Mutating a minibinder against YbgF

The starting design is a helical minibinder of 76 residues that sits against a mostly helical surface of its target, the Tol-pal system protein YbgF from Hyphomicrobiales. All structures and effects on binding described here are computed predictions, and none has been measured.

Target sequence: MATLPPGGGPKDQYDLGYGYVLRKDYPLAEQTFRDFLRRYPGDRLALDAQYWLGESLFLQKNFREAADAFLVLTQKAGTNPKGADAFLRLGQSLAALNQKDMACASFAQVGARYPRASVNVKQAVEREQKRVHCL

Starting design: MEEVKRALARIYERFLKMDVREQRRFLRELERRSSEVFRRLREEAKGEEERFRAIYIQLMIFAVEAAMIRKLRAAE

Backbone model:
Amino acid sequence: MATLPPGGGPKDQYDLGYGYVLRKDYPLAEQTFRDFLRRYPGDRLALDAQYWLGESLFLQKNFREAADAFLVLTQKAGTNPKGADAFLRLGQSLAALNQKDMACASFAQVGARYPRASVNVKQAVEREQKRVHCL
Amino acid sequence: MEEVKRALARIYERFLKMDVREQRRFLRELERRSSEVFRRLREEAKGEEERFRAIYIQLMIFAVEAAMIRKLRAAE
Repeated sequence: MATLPPGGGPKDQYDLGYGYVLRKDYPLAEQTFRDFLRRYPGDRLALDAQYWLGESLFLQKNFREAADAFLVLTQKAGTNPKGADAFLRLGQSLAALNQKDMACASFAQVGARYPRASVNVKQAVEREQKRVHCL
Repeated sequence: MEEVKRALARIYERFLKMDVREQRRFLRELERRSSEVFRRLREEAKGEEERFRAIYIQLMIFAVEAAMIRKLRAAE
């Protein structure tokens, strides 16, 4: 298992997980970020860790658990821009699970809650809304 | 699910009758309360059906919160 022993700091655990993302070892990235969140739930990197947990699950095509992880991120993000990314990915995960109405509701939250989201995220939301026929 | 929709409609109507300071407080409390309920439902879910029901309810609450945010933003 690729979890650092007790005594490593939150940044070391985060860097380990991100290293697995870069190597495309998504199962190990997932396990490493779950351990990060268990050990350091209040750390300043916790939102980023939650994002990469969801992304690792998504890239493994584990859309059920990805949806769960991204919804947790939407709850924690507040005004943090990662909330927009989380709603986009939550919607994509739900669409992959054949949950069109739920996916469309998730996509709609980006425009409603994050008017300053990046152009890239806004464009991705529009493409997804079109692809799944939200309107 | 119709019970949840009716409850949210009543919540939104009540919100509209509050002044701006009360509305901000109410929205913050709604966000906090819904996050806590979802956390409990997620931890207690015993299958996919319960998980998706919890997600769906939370998304309906998010839609009402978004309407509240737009209303408060328009008042600024």

The binder's third helix makes most of the contact. I55 and Q58 rest on target L71, Y56 and L59 meet target M102, and F62 lies among target L71, F87, Q109 and R113. Salt bridges flank this stretch, joining E48 to target R64 and E65 to target R113. From the second helix, E31 pairs with target R113, R42 pairs with target D68, and S35 and F38 reach target Q75. Throughout, residues belong to the binder unless marked as the target's. Each mutant is made from, and compared with, the current lead, which at first is the starting design.

1. True or false: Q58W would cost the binder some of its predicted binding. Result: True, binding is predicted to drop. Q58, in the middle of the third helix, leans on target L71 and hydrogen bonds to target Q75. With tryptophan there, the binder cannot be placed reliably on the target. The large ring may simply not fit, and the mutation is dropped.

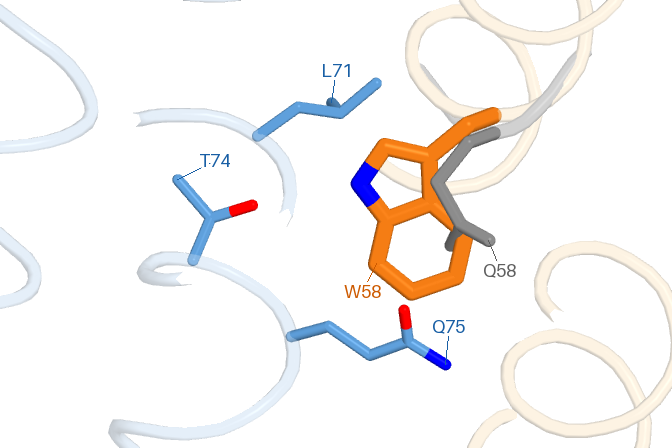
Q58W beside target L71, T74 and Q75, with the old side chain in gray, the new one in orange and target residues in blue. Dashes in these pictures mark polar contacts in a single prediction; the text goes by what most predictions agree on, which may be fewer bonds.

2. Does E48Y+F62S+E65Q retain, exceed or fall short of the current lead's predicted binding? Result: It falls short. The mutations remove the charges that pair with target R64 and R113, along with the ring that lies against target F87. No dependable bound structure emerges. Any of these losses could be responsible, and the lead is unchanged.

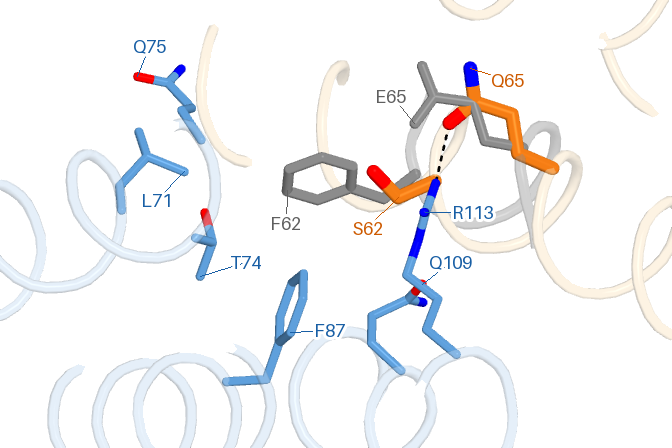
F62S and E65Q near target L71, F87, Q109 and R113.

3. What does R51W+Y56F+F62W do to binding? Result: Nothing notable; predicted binding holds steady. R51 has no lasting contact, whereas W51 reaches target R64, A67 and L97 and hydrogen bonds to target D68. F56 stays on target M102, and W62 keeps the neighbors of F62 while adding a backbone hydrogen bond with target R113. Meanwhile, S35 loses its hydrogen bond to target Q75 and E48 its salt bridge to target R64. Gains and losses may cancel, and the mutant is not kept.

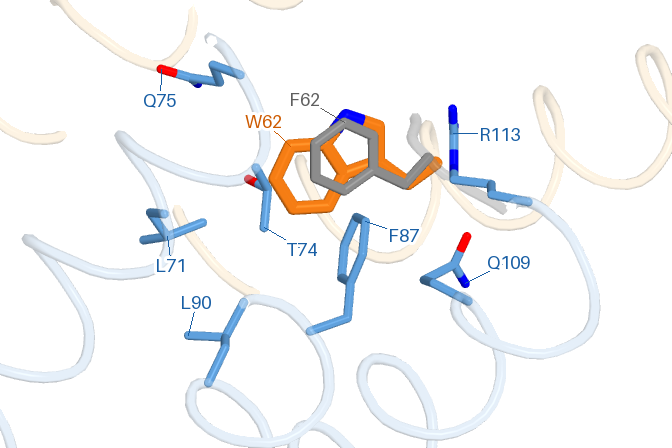
F62W among target L71, F87, L90, Q109 and R113.

4. Is predicted binding preserved, improved or reduced following E48L+F52N? Result: Greatly reduced. Early in the third helix, leucine removes the charge facing target R64, and asparagine replaces a ring that only grazes target L94, L97, Q99 and M102. The mutant's placement is uncertain. A polar amide may suit that largely nonpolar patch poorly, but the effects of the two mutations cannot be separated. Both are dropped.

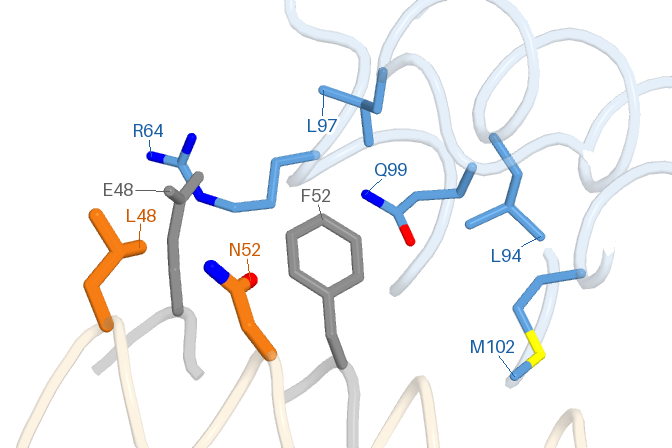
F52N and E48L with target R64, L94, L97, Q99 and M102.

5. Is F62Y deleterious to binding? Result: No; it is predicted to be highly advantageous. The ring stays against target F87, Q109 and R113 and trades target L71 for T74. Tyrosine also forms hydrogen bonds to target T74 and Q75 and a backbone hydrogen bond with target Q109. Its hydroxyl probably satisfies polar groups that phenylalanine cannot. Elsewhere, Y56 gains a hydrogen bond to target Q99, and the salt bridge from E48 to target R64 opens. This mutant becomes the current lead.

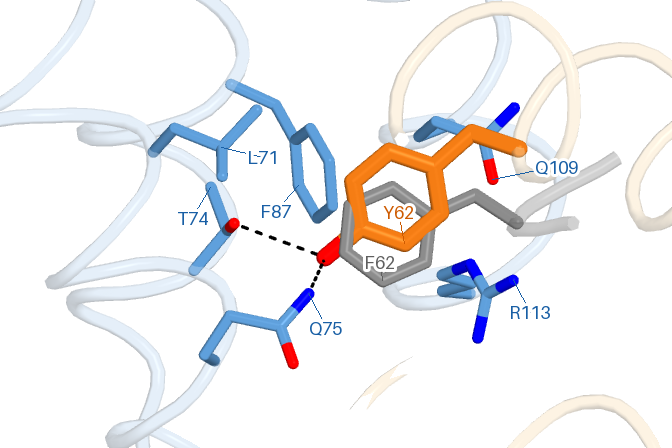
F62Y with target T74, Q75, F87, Q109 and R113.

6. True or false: I55K+Y56W+A63W would cost the binder some of its predicted binding. Result: True, and the loss is large. In the lead, I55 sits on target A67, D68 and L71, Y56 bonds to target Q99, and A63 just brushes target A105 and Q109. The mutant has no well-defined position on the target. A charge in a partly nonpolar site and crowding by the tryptophans are both plausible causes. The lead stands.

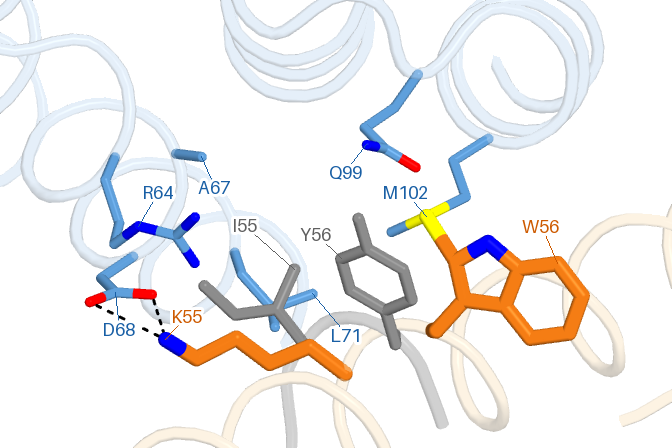
I55K and Y56W near target A67, D68, L71, Q99 and M102.

7. Does F52M+Y56H retain, exceed or fall short of the current lead's modelled binding? Result: It exceeds it by a wide margin. F52 touches target R64, L94 and L97, while M52 keeps only the last of these. H56 stays on target M102 but gives up the bond to target Q99. Around them, I55 reaches target M102, and E48 regains its salt bridge to target R64 and no longer sits near the like charge of target E65. Smaller side chains may let this part of the helix settle better, though neither mutation can be credited alone. Both are carried forward.

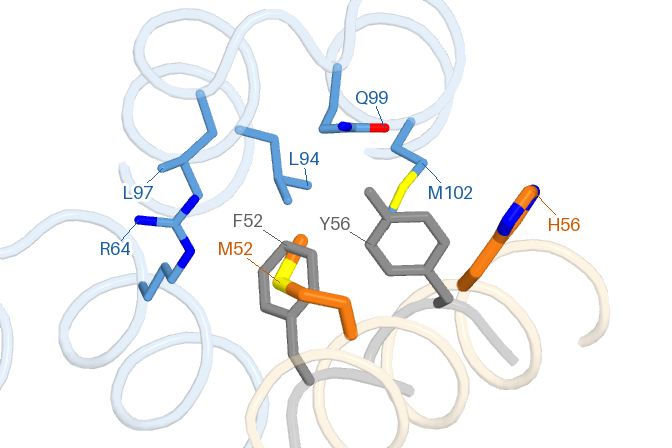
F52M and Y56H with target R64, L94, L97, Q99 and M102.

8. What does F38Y+I55F do to binding? Result: It sharply weakens predicted binding. On the second helix, Y38 keeps target L71 but loses target Q75. On the third, F55 remains on target A67 and L71 and exchanges target M102 for D68. R51 loses the salt bridge it makes to target D68 in the lead, and R42 leaves target V72. The added bulk may displace these neighbors. Neither mutation is kept.

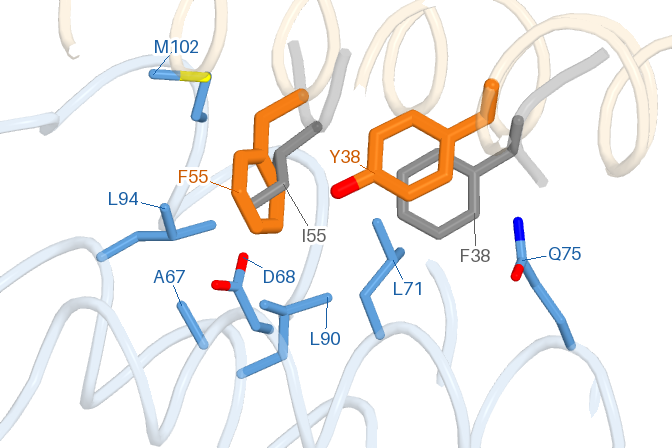
I55F and F38Y near target A67, D68, L71, Q75 and M102.

9. Is predicted binding preserved, improved or reduced following E65D? Result: Much reduced. Aspartate, late in the third helix, still forms the salt bridge to target R113, and the visible loss is the distant pairing of R51 with target D68. A shorter side chain might shift the helix in reaching its partner, but the local contacts do not explain so large a drop. The lead keeps E65.

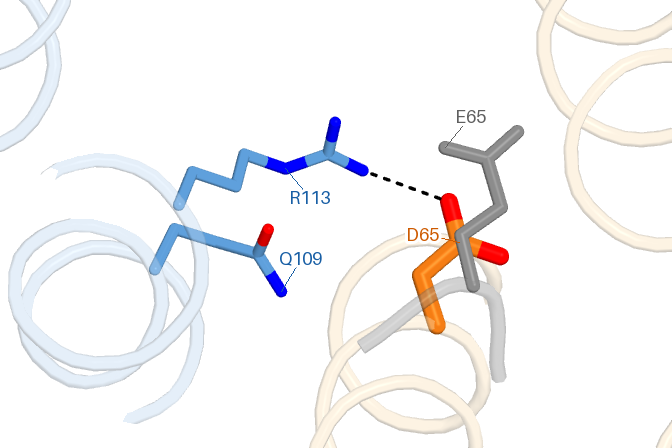
E65D beside target Q109 and R113.

10. Is R42L+L59V+Y62F deleterious to binding? Result: Yes, it is predicted to be strongly deleterious. L42 still touches target D68 but cannot form arginine's salt bridge. V59 keeps target M102 and no longer reaches target S106. F62 loses the hydrogen bond to target T74 and the contact with target R113. Each mutation gives something up, so the cost may be shared, and the mutant is set aside.

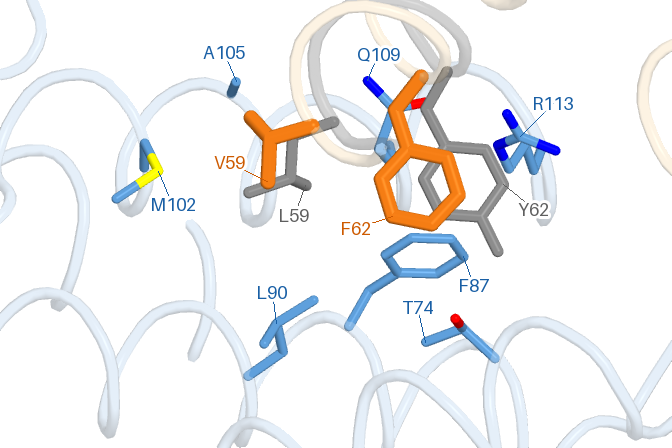
Y62F and L59V among target T74, F87, M102, Q109 and R113.

11. True or false: F38M+Q58I+A66G would cost the binder some of its predicted binding. Result: False; it is predicted to gain binding. M38 keeps target Q75 and releases target L71, while I58 rests on that leucine as glutamine does. G66, like alanine, only skims target Q109, A112 and R113. R42 leaves target D68 to lie along target L71 and Q75, hydrogen bonding to the latter. A nonpolar partner for the leucine and the repositioned arginine may both help. All three mutations enter the current lead.

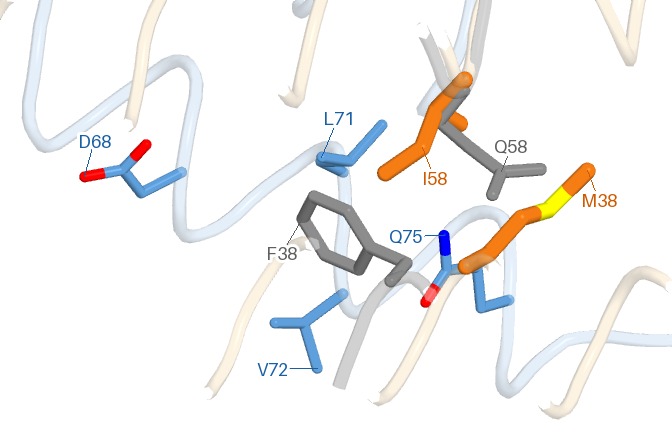
F38M and Q58I with target D68, L71, V72 and Q75.

12. Does I58W+L59M+Y62W retain, exceed or fall short of the current lead's computed binding? Result: It falls far short. These positions form the center of the interface, with I58 on target L71, L59 on target M102, A105 and S106, and Y62 bonded to target T74. No trustworthy complex is predicted for the mutant. W58 is a reasonable suspect, since it is unfavorable alone in mutant 1, but losing the tyrosine hydroxyl may matter too. The lead stands.

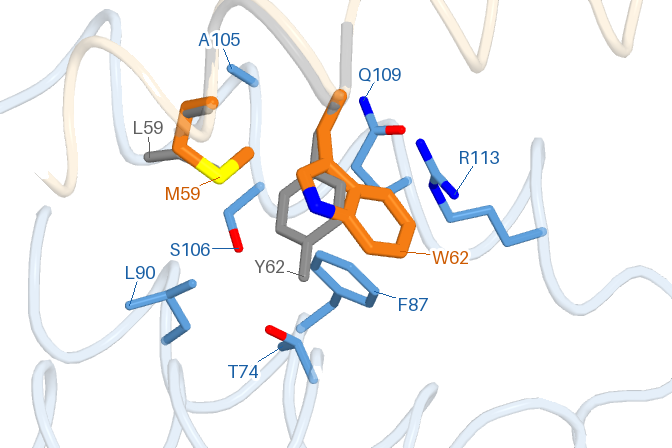
Y62W and L59M, laid onto the current lead's pose, near target T74, F87, A105, S106 and R113.

13. What does M1S+K46E+Y62F do to binding? Result: It weakens predicted binding. Positions 1 and 46 lie in loops and have no lasting contact with the target before or after. F62 keeps the packing of tyrosine but loses the hydrogen bond to target T74, and L59 slips off target A105. Read alongside mutant 5, this points to the hydroxyl as the likely difference. None of these mutations is kept.

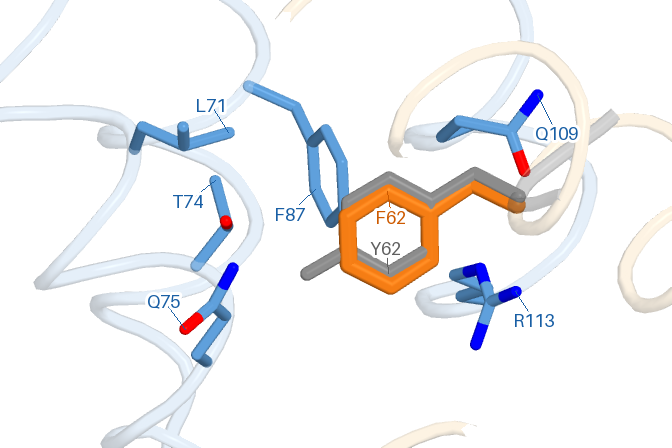
Y62F with target T74, F87, Q109 and R113.

14. Is modelled binding preserved, improved or reduced following E65P? Result: Reduced. Proline hardly reaches target R113, so the salt bridge disappears, and I69 also loses its contact with that arginine. Y62 gains a hydrogen bond to the backbone of target T74, apparently too little to compensate. Both the missing charge and proline's tendency to distort helices could contribute. The lead is unchanged.

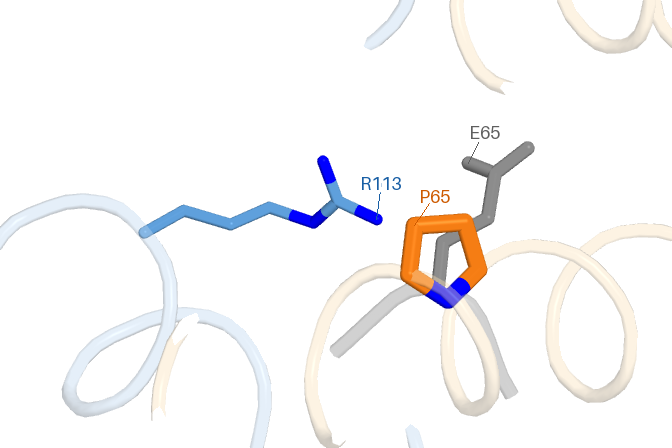
E65P beside target R113.

15. Is R39S deleterious to binding? Result: No, it is predicted to be neutral. Arginine and serine at this second-helix position both make only glancing contact with target Q75, which suggests that the site contributes little. R51 gains a contact with target R64 without evident benefit. The lead keeps R39.

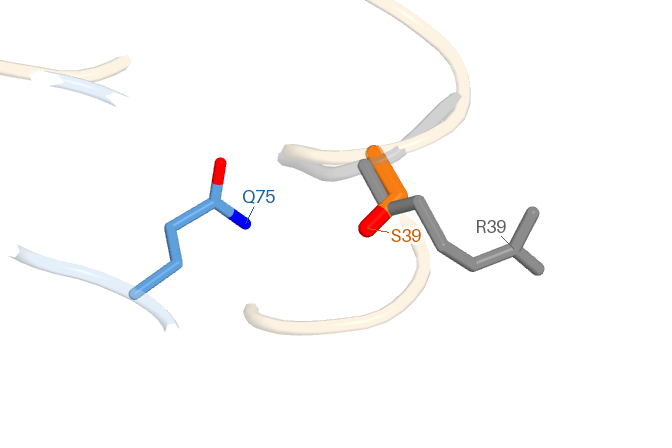
R39S beside target Q75.

16. True or false: E48D would cost the binder some of its predicted binding. Result: False; predicted binding is retained. Like glutamate, aspartate lies against target R64 and forms a salt bridge with it. The same shortening is costly at position 65, so tolerance of a conservative swap seems to depend on the site. With no gain, the lead keeps E48.

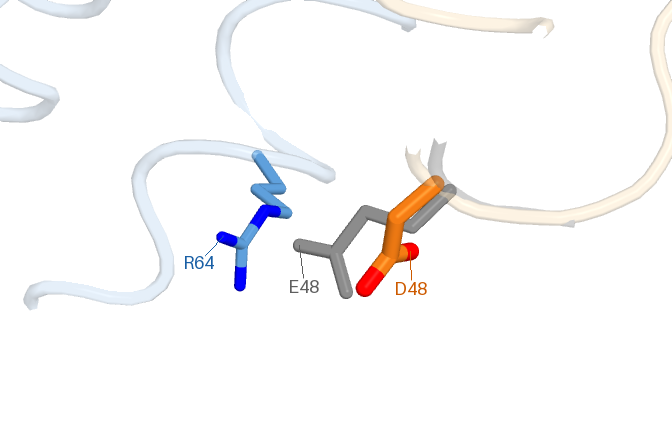
E48D beside target R64.

17. Does H56A retain, exceed or fall short of the current lead's predicted binding? Result: It retains it. Alanine touches target M102 just as histidine does, so the imidazole ring appears dispensable. This also suggests that the gain in mutant 7 does not rest on a contact unique to histidine. The lead keeps H56.

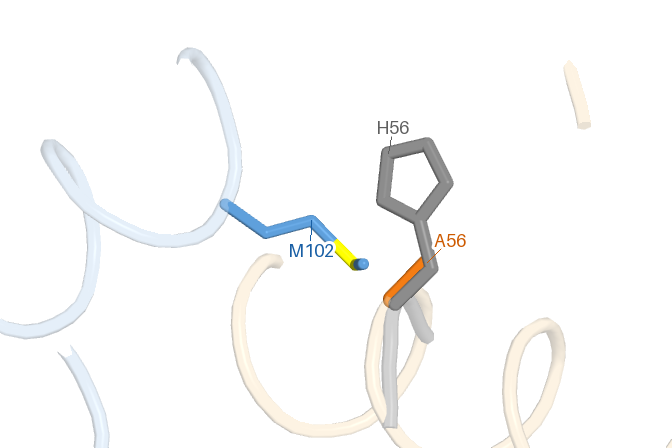
H56A beside target M102.

The best design of the series is mutant 11, which carries F38M+F52M+Y56H+Q58I+F62Y+A66G relative to the start. Its interface is modelled with confidence, and its predicted binding is far better than the starting design's.

Final design: MEEVKRALARIYERFLKMDVREQRRFLRELERRSSEVMRRLREEAKGEEERMRAIHIILMIYAVEGAMIRKLRAAE

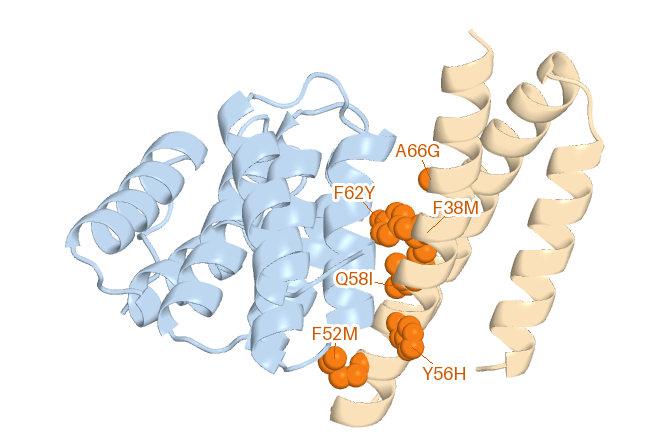
The whole final complex, with the target in pale blue, the binder in pale orange and side chains that differ from the start as orange spheres.

The predictions favor a binder whose third helix carries the interface, with tyrosine at position 62 as the clearest preference. Its ring lies against target F87, Q109 and R113 while its hydroxyl bonds to target T74. Beside it, the favored side chains are medium-sized and nonpolar: I55 on target L94, I58 on target L71, and L59 on target M102, A105 and S106. Methionine at 38 and 52 also features in the best design, although support for these choices, and for the three aliphatic residues, comes only from combined mutations.

At the edges, the predictions favor glutamate at 65, which joins E31 in pairing with target R113. R51 pairs with target D68, and R42 bonds to target Q75. Position 48 accepts either acid opposite target R64, and positions 39 and 56 tolerate small side chains. The changes to avoid are tryptophan at 58, aspartate or proline at 65, and loss of the hydroxyl at 62. On weaker evidence, the predictions also disfavor lysine or phenylalanine at 55 and asparagine at 52.